Interviewer: The target is a putative endonuclease from Bacteroidota, possibly just one domain of it: MKLFYVYIVECSDKSYYTGFTSNLDKRIVEHNVGTHDNAYTLKRRPVILKWTEQFTDLNPAIAVEKQIKGWSHKKKRHL

The starting binder is a nanobody: QVQLVESGGGLVQAGGSLRLSCAASGRTFSIFLMGWFRQAPGKERDIVAAILLRNGIIYYADSVKGRFTISRDNAKNTVYLQMNSLKPEDTAVYYCNAVYRDSSKDGPSDSWGQGTQVTVSS

Computed backbone of the complex, before any changes:
Amino acid sequence: MKLFYVYIVECSDKSYYTGFTSNLDKRIVEHNVGTHDNAYTLKRRPVILKWTEQFTDLNPAIAVEKQIKGWSHKKKRHL
Amino acid sequence: QVQLVESGGGLVQAGGSLRLSCAASGRTFSIFLMGWFRQAPGKERDIVAAILLRNGIIYYADSVKGRFTISRDNAKNTVYLQMNSLKPEDTAVYYCNAVYRDSSKDGPSDSWGQGTQVTVSS
């Protein structure tokens, strides 16, 4: 069974990044070690997982990721 | 703030082995990730290996897979890097890094050790 994760990391400057992955723990390590080519988090290391939700289907995960990317900083902080 | 002390570097011939240690001290209950980076003269600091302390998930750079092993001792808040089959291109200063939450700060923090020299001669 393949799992999908929508997640939020907290960055060193207290900002948030919303992402999507099939391998959450590996992706979080990649953000921190600099092997994930994402200019936002690369410049704002270290990052720590703040929130995640697991899905068994791709389409709900994409919908949730899109919704959360539109949230304000204040709304993400209260998760 | 977490303090990191590396040890175990030195001079070794190609094909040899070294074991690096990194001891974390201070308030370490919330260390999230520990890892080893290295920097050769004139080059950028590069990832070598990292371990996610919550569940032990490990990352290795392609250049060291099969030769280097990262491990931890949770009782001592210490991580190790066992380096086998060493090559001259492994010559660098090796740095320990820890990612953690500091109760006195809002947001993630990291600390770096001072580094330990590894020199591999042919």

How does it sit?

Designer: Numbering each chain sequentially, the binder's CDR2 lies against a target helix, with Arg54 and Asn55 bonding to target Asp25. CDR3 covers target Glu10, Lys14, Pro46 and Ile48, and CDR1 bridges the two regions. These structures and all effects on binding are a model's predictions, presumably reasonable, but not measurements.

Interviewer: The first round combines mutations I58T and R101Y. The claim is that this makes a better binder. Do you agree?

Designer: I agree, it is predicted to bind better, and it becomes the working design. Tyr101 gives up arginine's salt bridge to target Glu10 but stays against target Ile48, while binder Lys105 and Asp106 gain backbone hydrogen bonds to target Lys14. Position 58 makes no lasting contact either way, though neither mutation is tested alone.

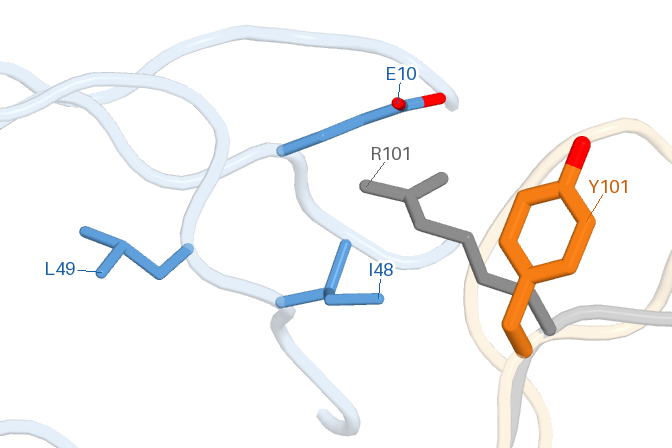
R101Y near target Glu10, Ile48 and Leu49, with the old side chain gray, the new one orange and target residues blue. Here and below, any dashes link polar atoms that lie close in one sampled model; the text follows the consensus of the predictions, so the two can differ.

Interviewer: Is binding enhanced by R54G?

Designer: No, predicted binding is greatly diminished. Glycine removes the salt bridge to target Asp25, and binder Leu33 loses target Val29. Arginine's long, positive side chain probably helps anchor CDR2.

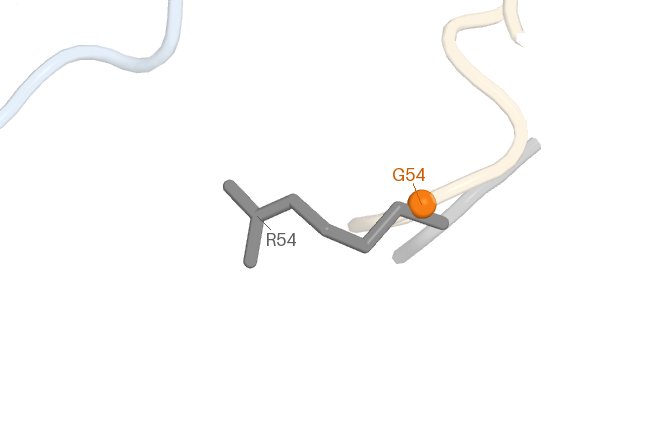
R54G, with the old binder laid onto the new pose and no target residue close enough to draw.

Interviewer: How would you characterise L33H with P108A?

Designer: Predicted binding is impaired. His33 keeps leucine's contacts and adds a hydrogen bond to target Asn32. Ala108, however, loses proline's reach to target Glu10, Cys11 and Val47, so the missing ring may be the cost.

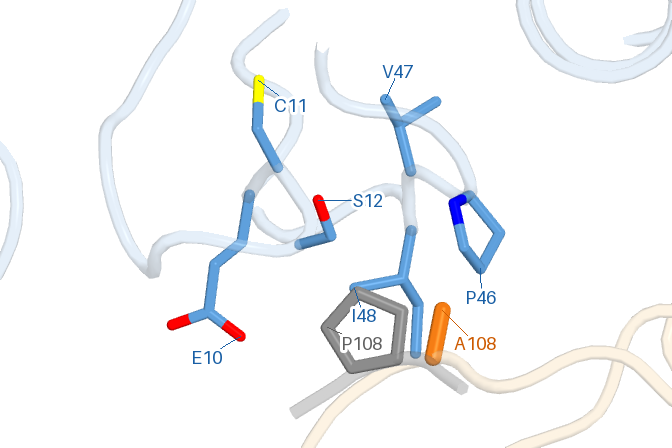
P108A beside target Glu10, Cys11, Pro46, Val47 and Ile48.

Interviewer: Does L33K with R54I sacrifice binding strength?

Designer: Yes, heavily, in the prediction. The model cannot place this binder reliably, so there are no new contacts to read. The pair removes the partner of target Asp25 and puts a charge where leucine met target Val29; either could hurt.

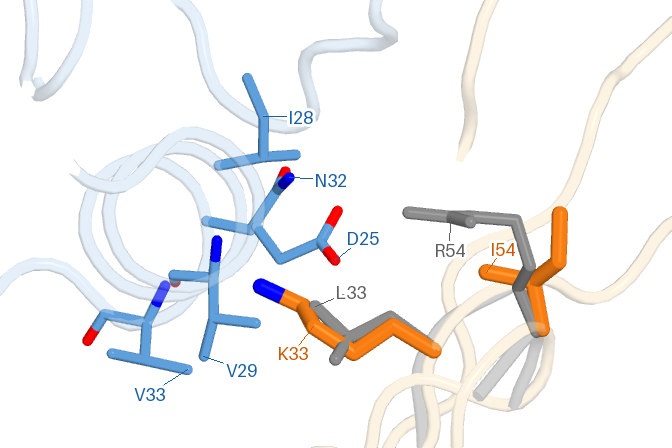
R54I and L33K laid onto the earlier pose, near target Asp25, Val29 and Asn32.

Interviewer: Suppose I claim L33I with Y101A beats the working design.

Designer: I disagree; it is expected to bind worse. Ile33 touches target Val29 and Asn32 as leucine does. Ala101 no longer reaches target Ile48, and the backbone bonds to target Lys14 disappear, suggesting the ring supports CDR3.

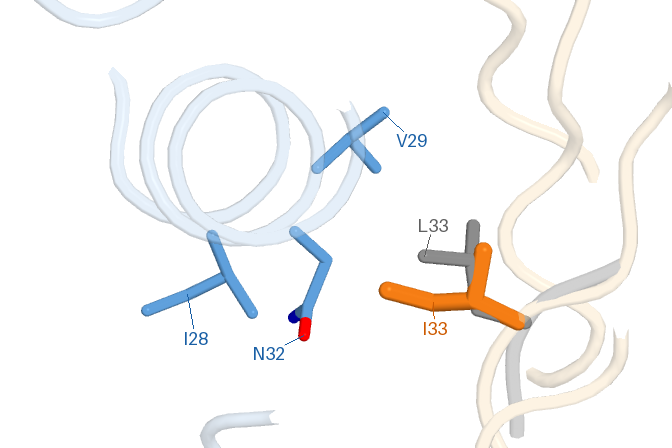
L33I beside target Ile28, Val29 and Asn32.

Interviewer: Does G107R enhance binding?

Designer: Yes, predicted binding is enhanced, and the working design takes it on. Glycine only grazes target Glu10 and Lys14, whereas arginine rests against Lys14. Both are positive, so their long carbon chains may supply the benefit. Binder Val99 also regains target Ile48, although binder Asp106 loses its backbone bond.

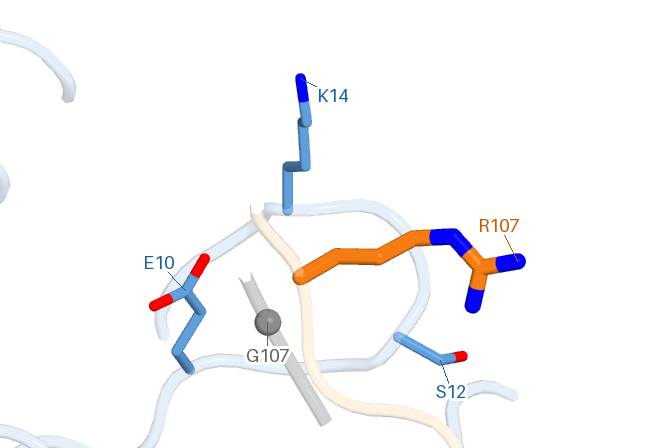
G107R near target Glu10, Ser12 and Lys14.

Interviewer: What is the outcome of N55Y?

Designer: Severely impaired binding, the model predicts. Asparagine's hydrogen bond to target Asp25 goes, tyrosine hardly meets that residue, and binder Arg54 loses its salt bridge. The ring may be too bulky here.

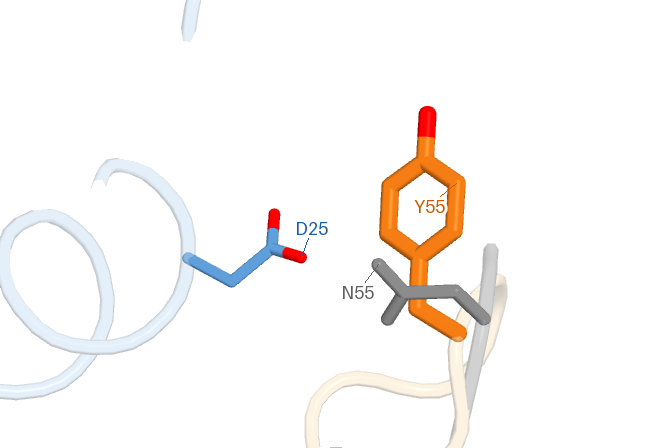
N55Y beside target Asp25.

Interviewer: Do F32I and Y101F together sacrifice strength?

Designer: No, predicted strength is preserved, and the working design stays unchanged. Ile32 keeps target Ile48 but loses target Ile28 and Leu49. Phe101 meets target Ile48 as tyrosine does, so the hydroxyl looks dispensable.

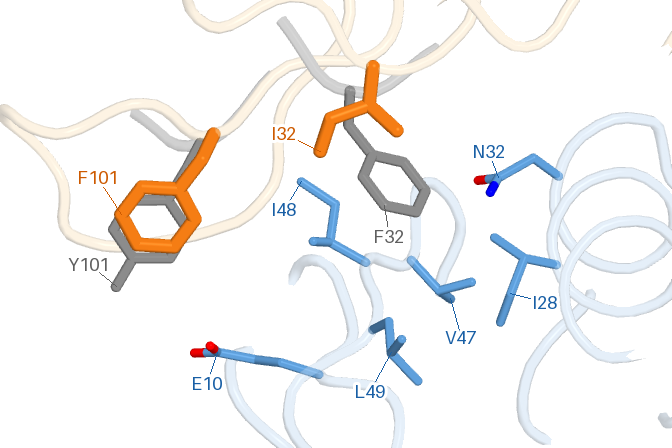
F32I and Y101F near target Ile28, Ile48 and Leu49.

Interviewer: D110T makes a better binder: agree or disagree?

Designer: Disagree; it is predicted to bind worse. Threonine and aspartate both lie against target Pro46, and only a contact between binder Pro108 and target Ser12 is lost. The contacts don't really explain this one.

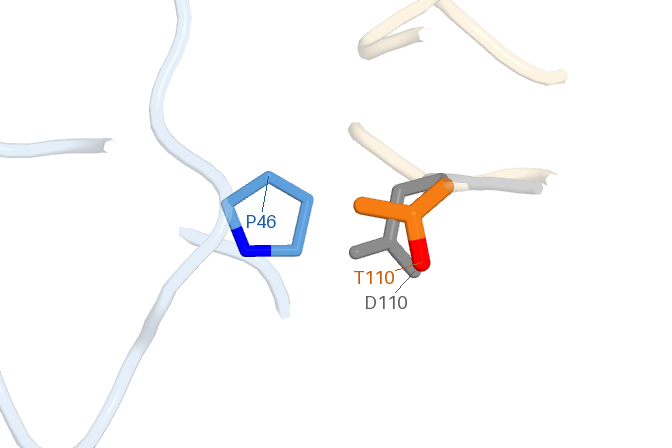
D110T beside target Pro46.

Interviewer: Is binding enhanced by L33Y with Y100T?

Designer: No, it falls sharply in the prediction. Position 33 still meets target Asn32 and position 100 still only brushes target Ile48, but binder Arg107 leaves target Lys14. Either mutation might disturb the loops; the contacts don't say which.

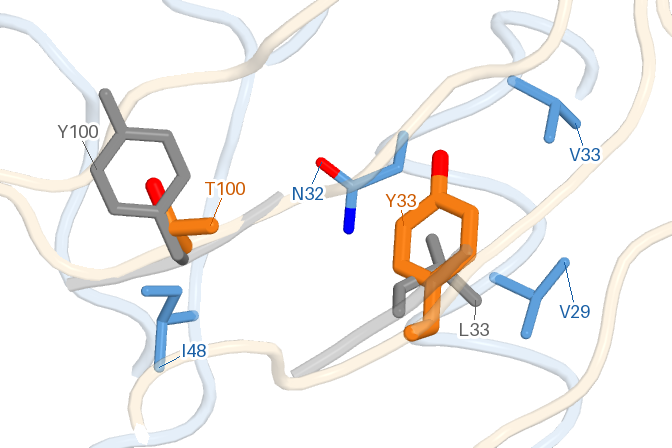
L33Y and Y100T near target Val29, Asn32, Val33 and Ile48.

Interviewer: How do you characterise F32Y with I57F?

Designer: Predicted binding is improved, and both join the working design. Tyr32 stays against target Ile28 and Ile48, and its hydroxyl can account for a new hydrogen bond to the target's Leu49 backbone. Phe57 extends isoleucine's contact with target Asp25 to Lys26 and Val29. Binder Phe37 and Tyr59 also gain target Val33 and Glu30, respectively. Either mutation could contribute.

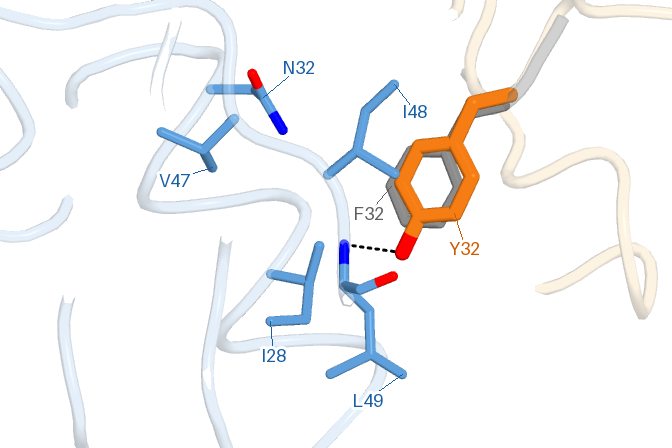
F32Y beside target Ile28, Ile48 and Leu49.

Interviewer: Does L33Y with P108I sacrifice strength?

Designer: Yes, a great deal of predicted strength. Tyr33 scarcely reaches target Asn32, Ile108 loses target Glu10 and Cys11, and binder Tyr32 loses its hydrogen bond. Both positions have now fared badly with different partners, though neither is changed alone.

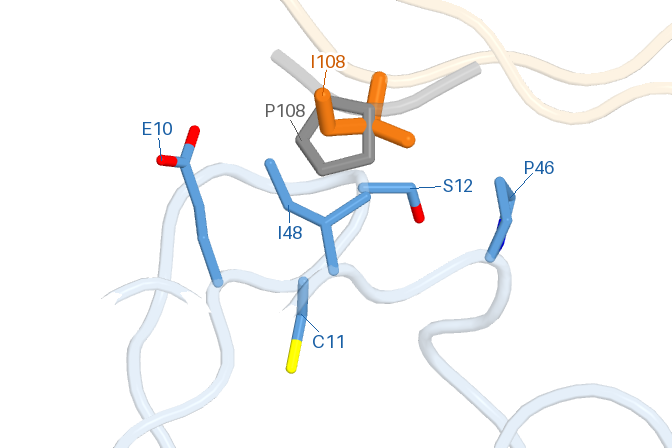
P108I near target Glu10, Cys11, Pro46 and Ile48.

Interviewer: Would you agree that S109G makes a better binder?

Designer: No, it is predicted to be about equal, and Ser109 stays. Serine and glycine both merely skim target Pro46, so there is probably little to lose. Binder Arg107 picks up target Ser12 without evident benefit.

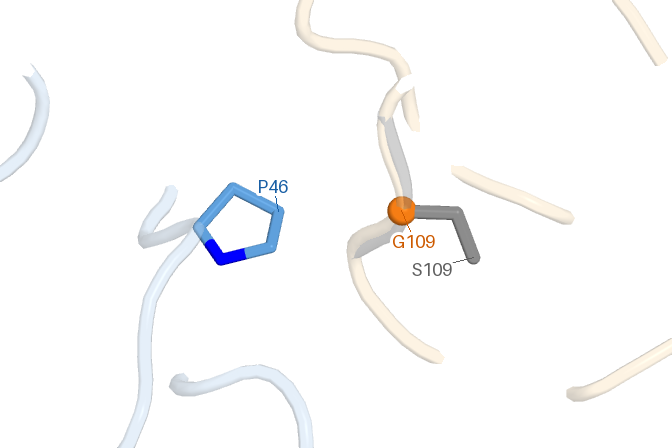
S109G near target Pro46.

Interviewer: Do A50D and Y59K together enhance binding?

Designer: No, expected binding is far weaker, and the model finds no trustworthy placement. In the working design, Ala50 sits near target Val29 and Val33, which Tyr59 covers. Putting charges against those nonpolar side chains probably costs favorable contact with water.

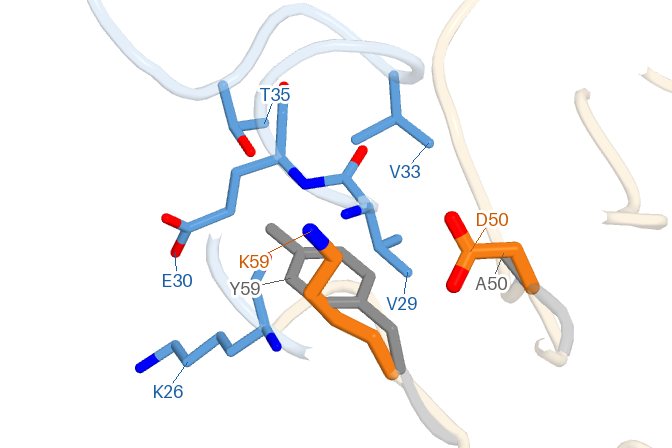
Y59K and A50D laid onto the earlier pose, near target Val29, Glu30, Val33 and Thr35.

Interviewer: And the outcome of Y59L?

Designer: Predicted binding is unchanged, and Tyr59 stays. Leucine keeps target Val29 but gives up target Glu30, Val33 and the hydrogen bond to Thr35, while binder Leu33 regains Val29. Nonpolar cover there may be enough.

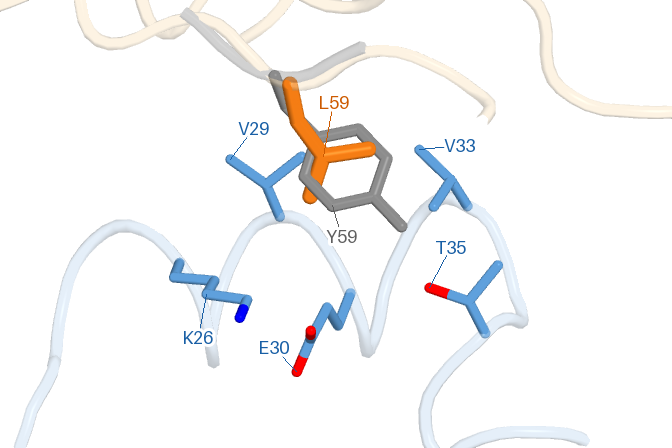
Y59L beside target Val29, Glu30, Val33 and Thr35.

Interviewer: Is strength sacrificed by F57I with D110G?

Designer: Yes, predicted strength drops. Ile57 keeps target Asp25 but loses Lys26 and Val29, and Gly110 has little contact with target Pro46. Both thin the interface, so neither takes sole blame.

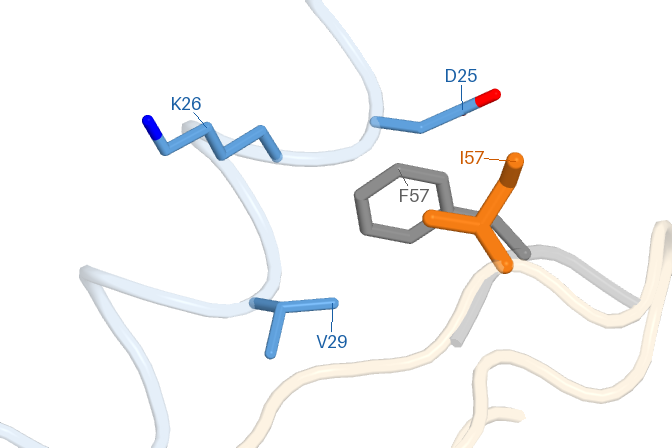
F57I beside target Asp25, Lys26 and Val29.

Interviewer: The claim this round is that Y101G with D106P binds better. Agreed?

Designer: No, it is modelled to bind worse. Gly101 almost loses target Ile48, echoing the alanine variant. Pro106 drops aspartate's faint contact with target Glu10 and Lys14, and may also constrain the loop.

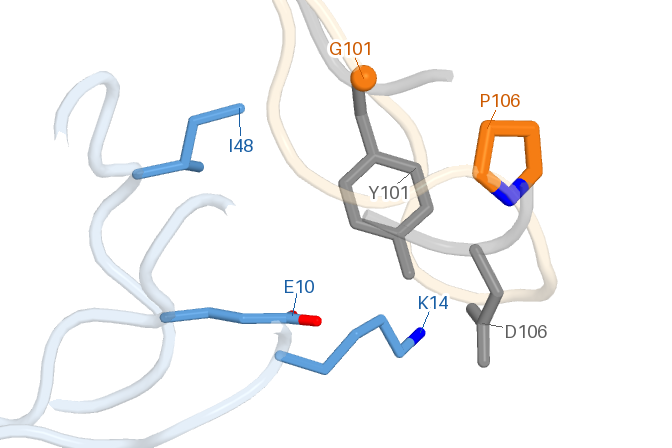
Y101G and D106P near target Glu10, Lys14 and Ile48.

Interviewer: Does N55I enhance binding?

Designer: No, predicted binding is essentially unaltered, and Asn55 stays. Isoleucine rests against target Asp25 instead of hydrogen-bonding, and binder Leu52 gains target Val29. Binder Arg54 loses its salt bridge here too, so that loss alone cannot explain the earlier drops; closer packing may compensate.

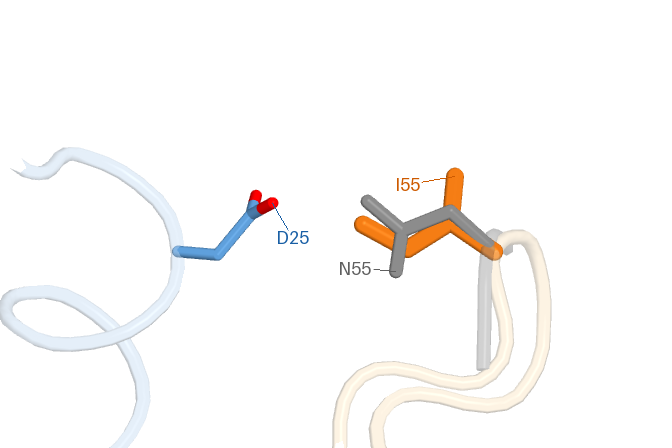
N55I beside target Asp25.

Interviewer: Which design is best overall?

Designer: The one carrying F32Y, I57F, I58T, R101Y and G107R, predicted to bind far better than the start, with a confidently modelled interface: QVQLVESGGGLVQAGGSLRLSCAASGRTFSIYLMGWFRQAPGKERDIVAAILLRNGFTYYADSVKGRFTISRDNAKNTVYLQMNSLKPEDTAVYYCNAVYYDSSKDRPSDSWGQGTQVTVSS

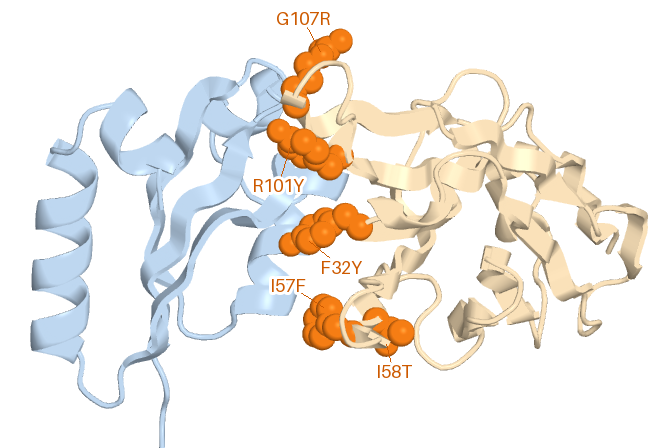
The final complex, with the target pale blue, the binder pale orange and side chains that differ from the start as orange spheres.

Interviewer: What does this target want from a binder?

Designer: Along the target helix, the predictions favor Arg54 facing target Asp25, with asparagine or isoleucine at binder position 55. They favor nonpolar cover for target Val29 from Phe57 and from tyrosine or leucine at 59. Around target Ile48, they favor Tyr32, which also bonds to the target backbone, and an aromatic ring at 101. In the rest of CDR3, they favor Arg107 against target Lys14, with Pro108 and Asp110 against target Pro46.

They disfavor glycine at 54, tyrosine at 55 and threonine at 110. Judging only from paired mutations, they also argue against replacing Leu33 or Pro108, putting a tiny residue at 101, or placing charges beside the target's Val29 and Val33.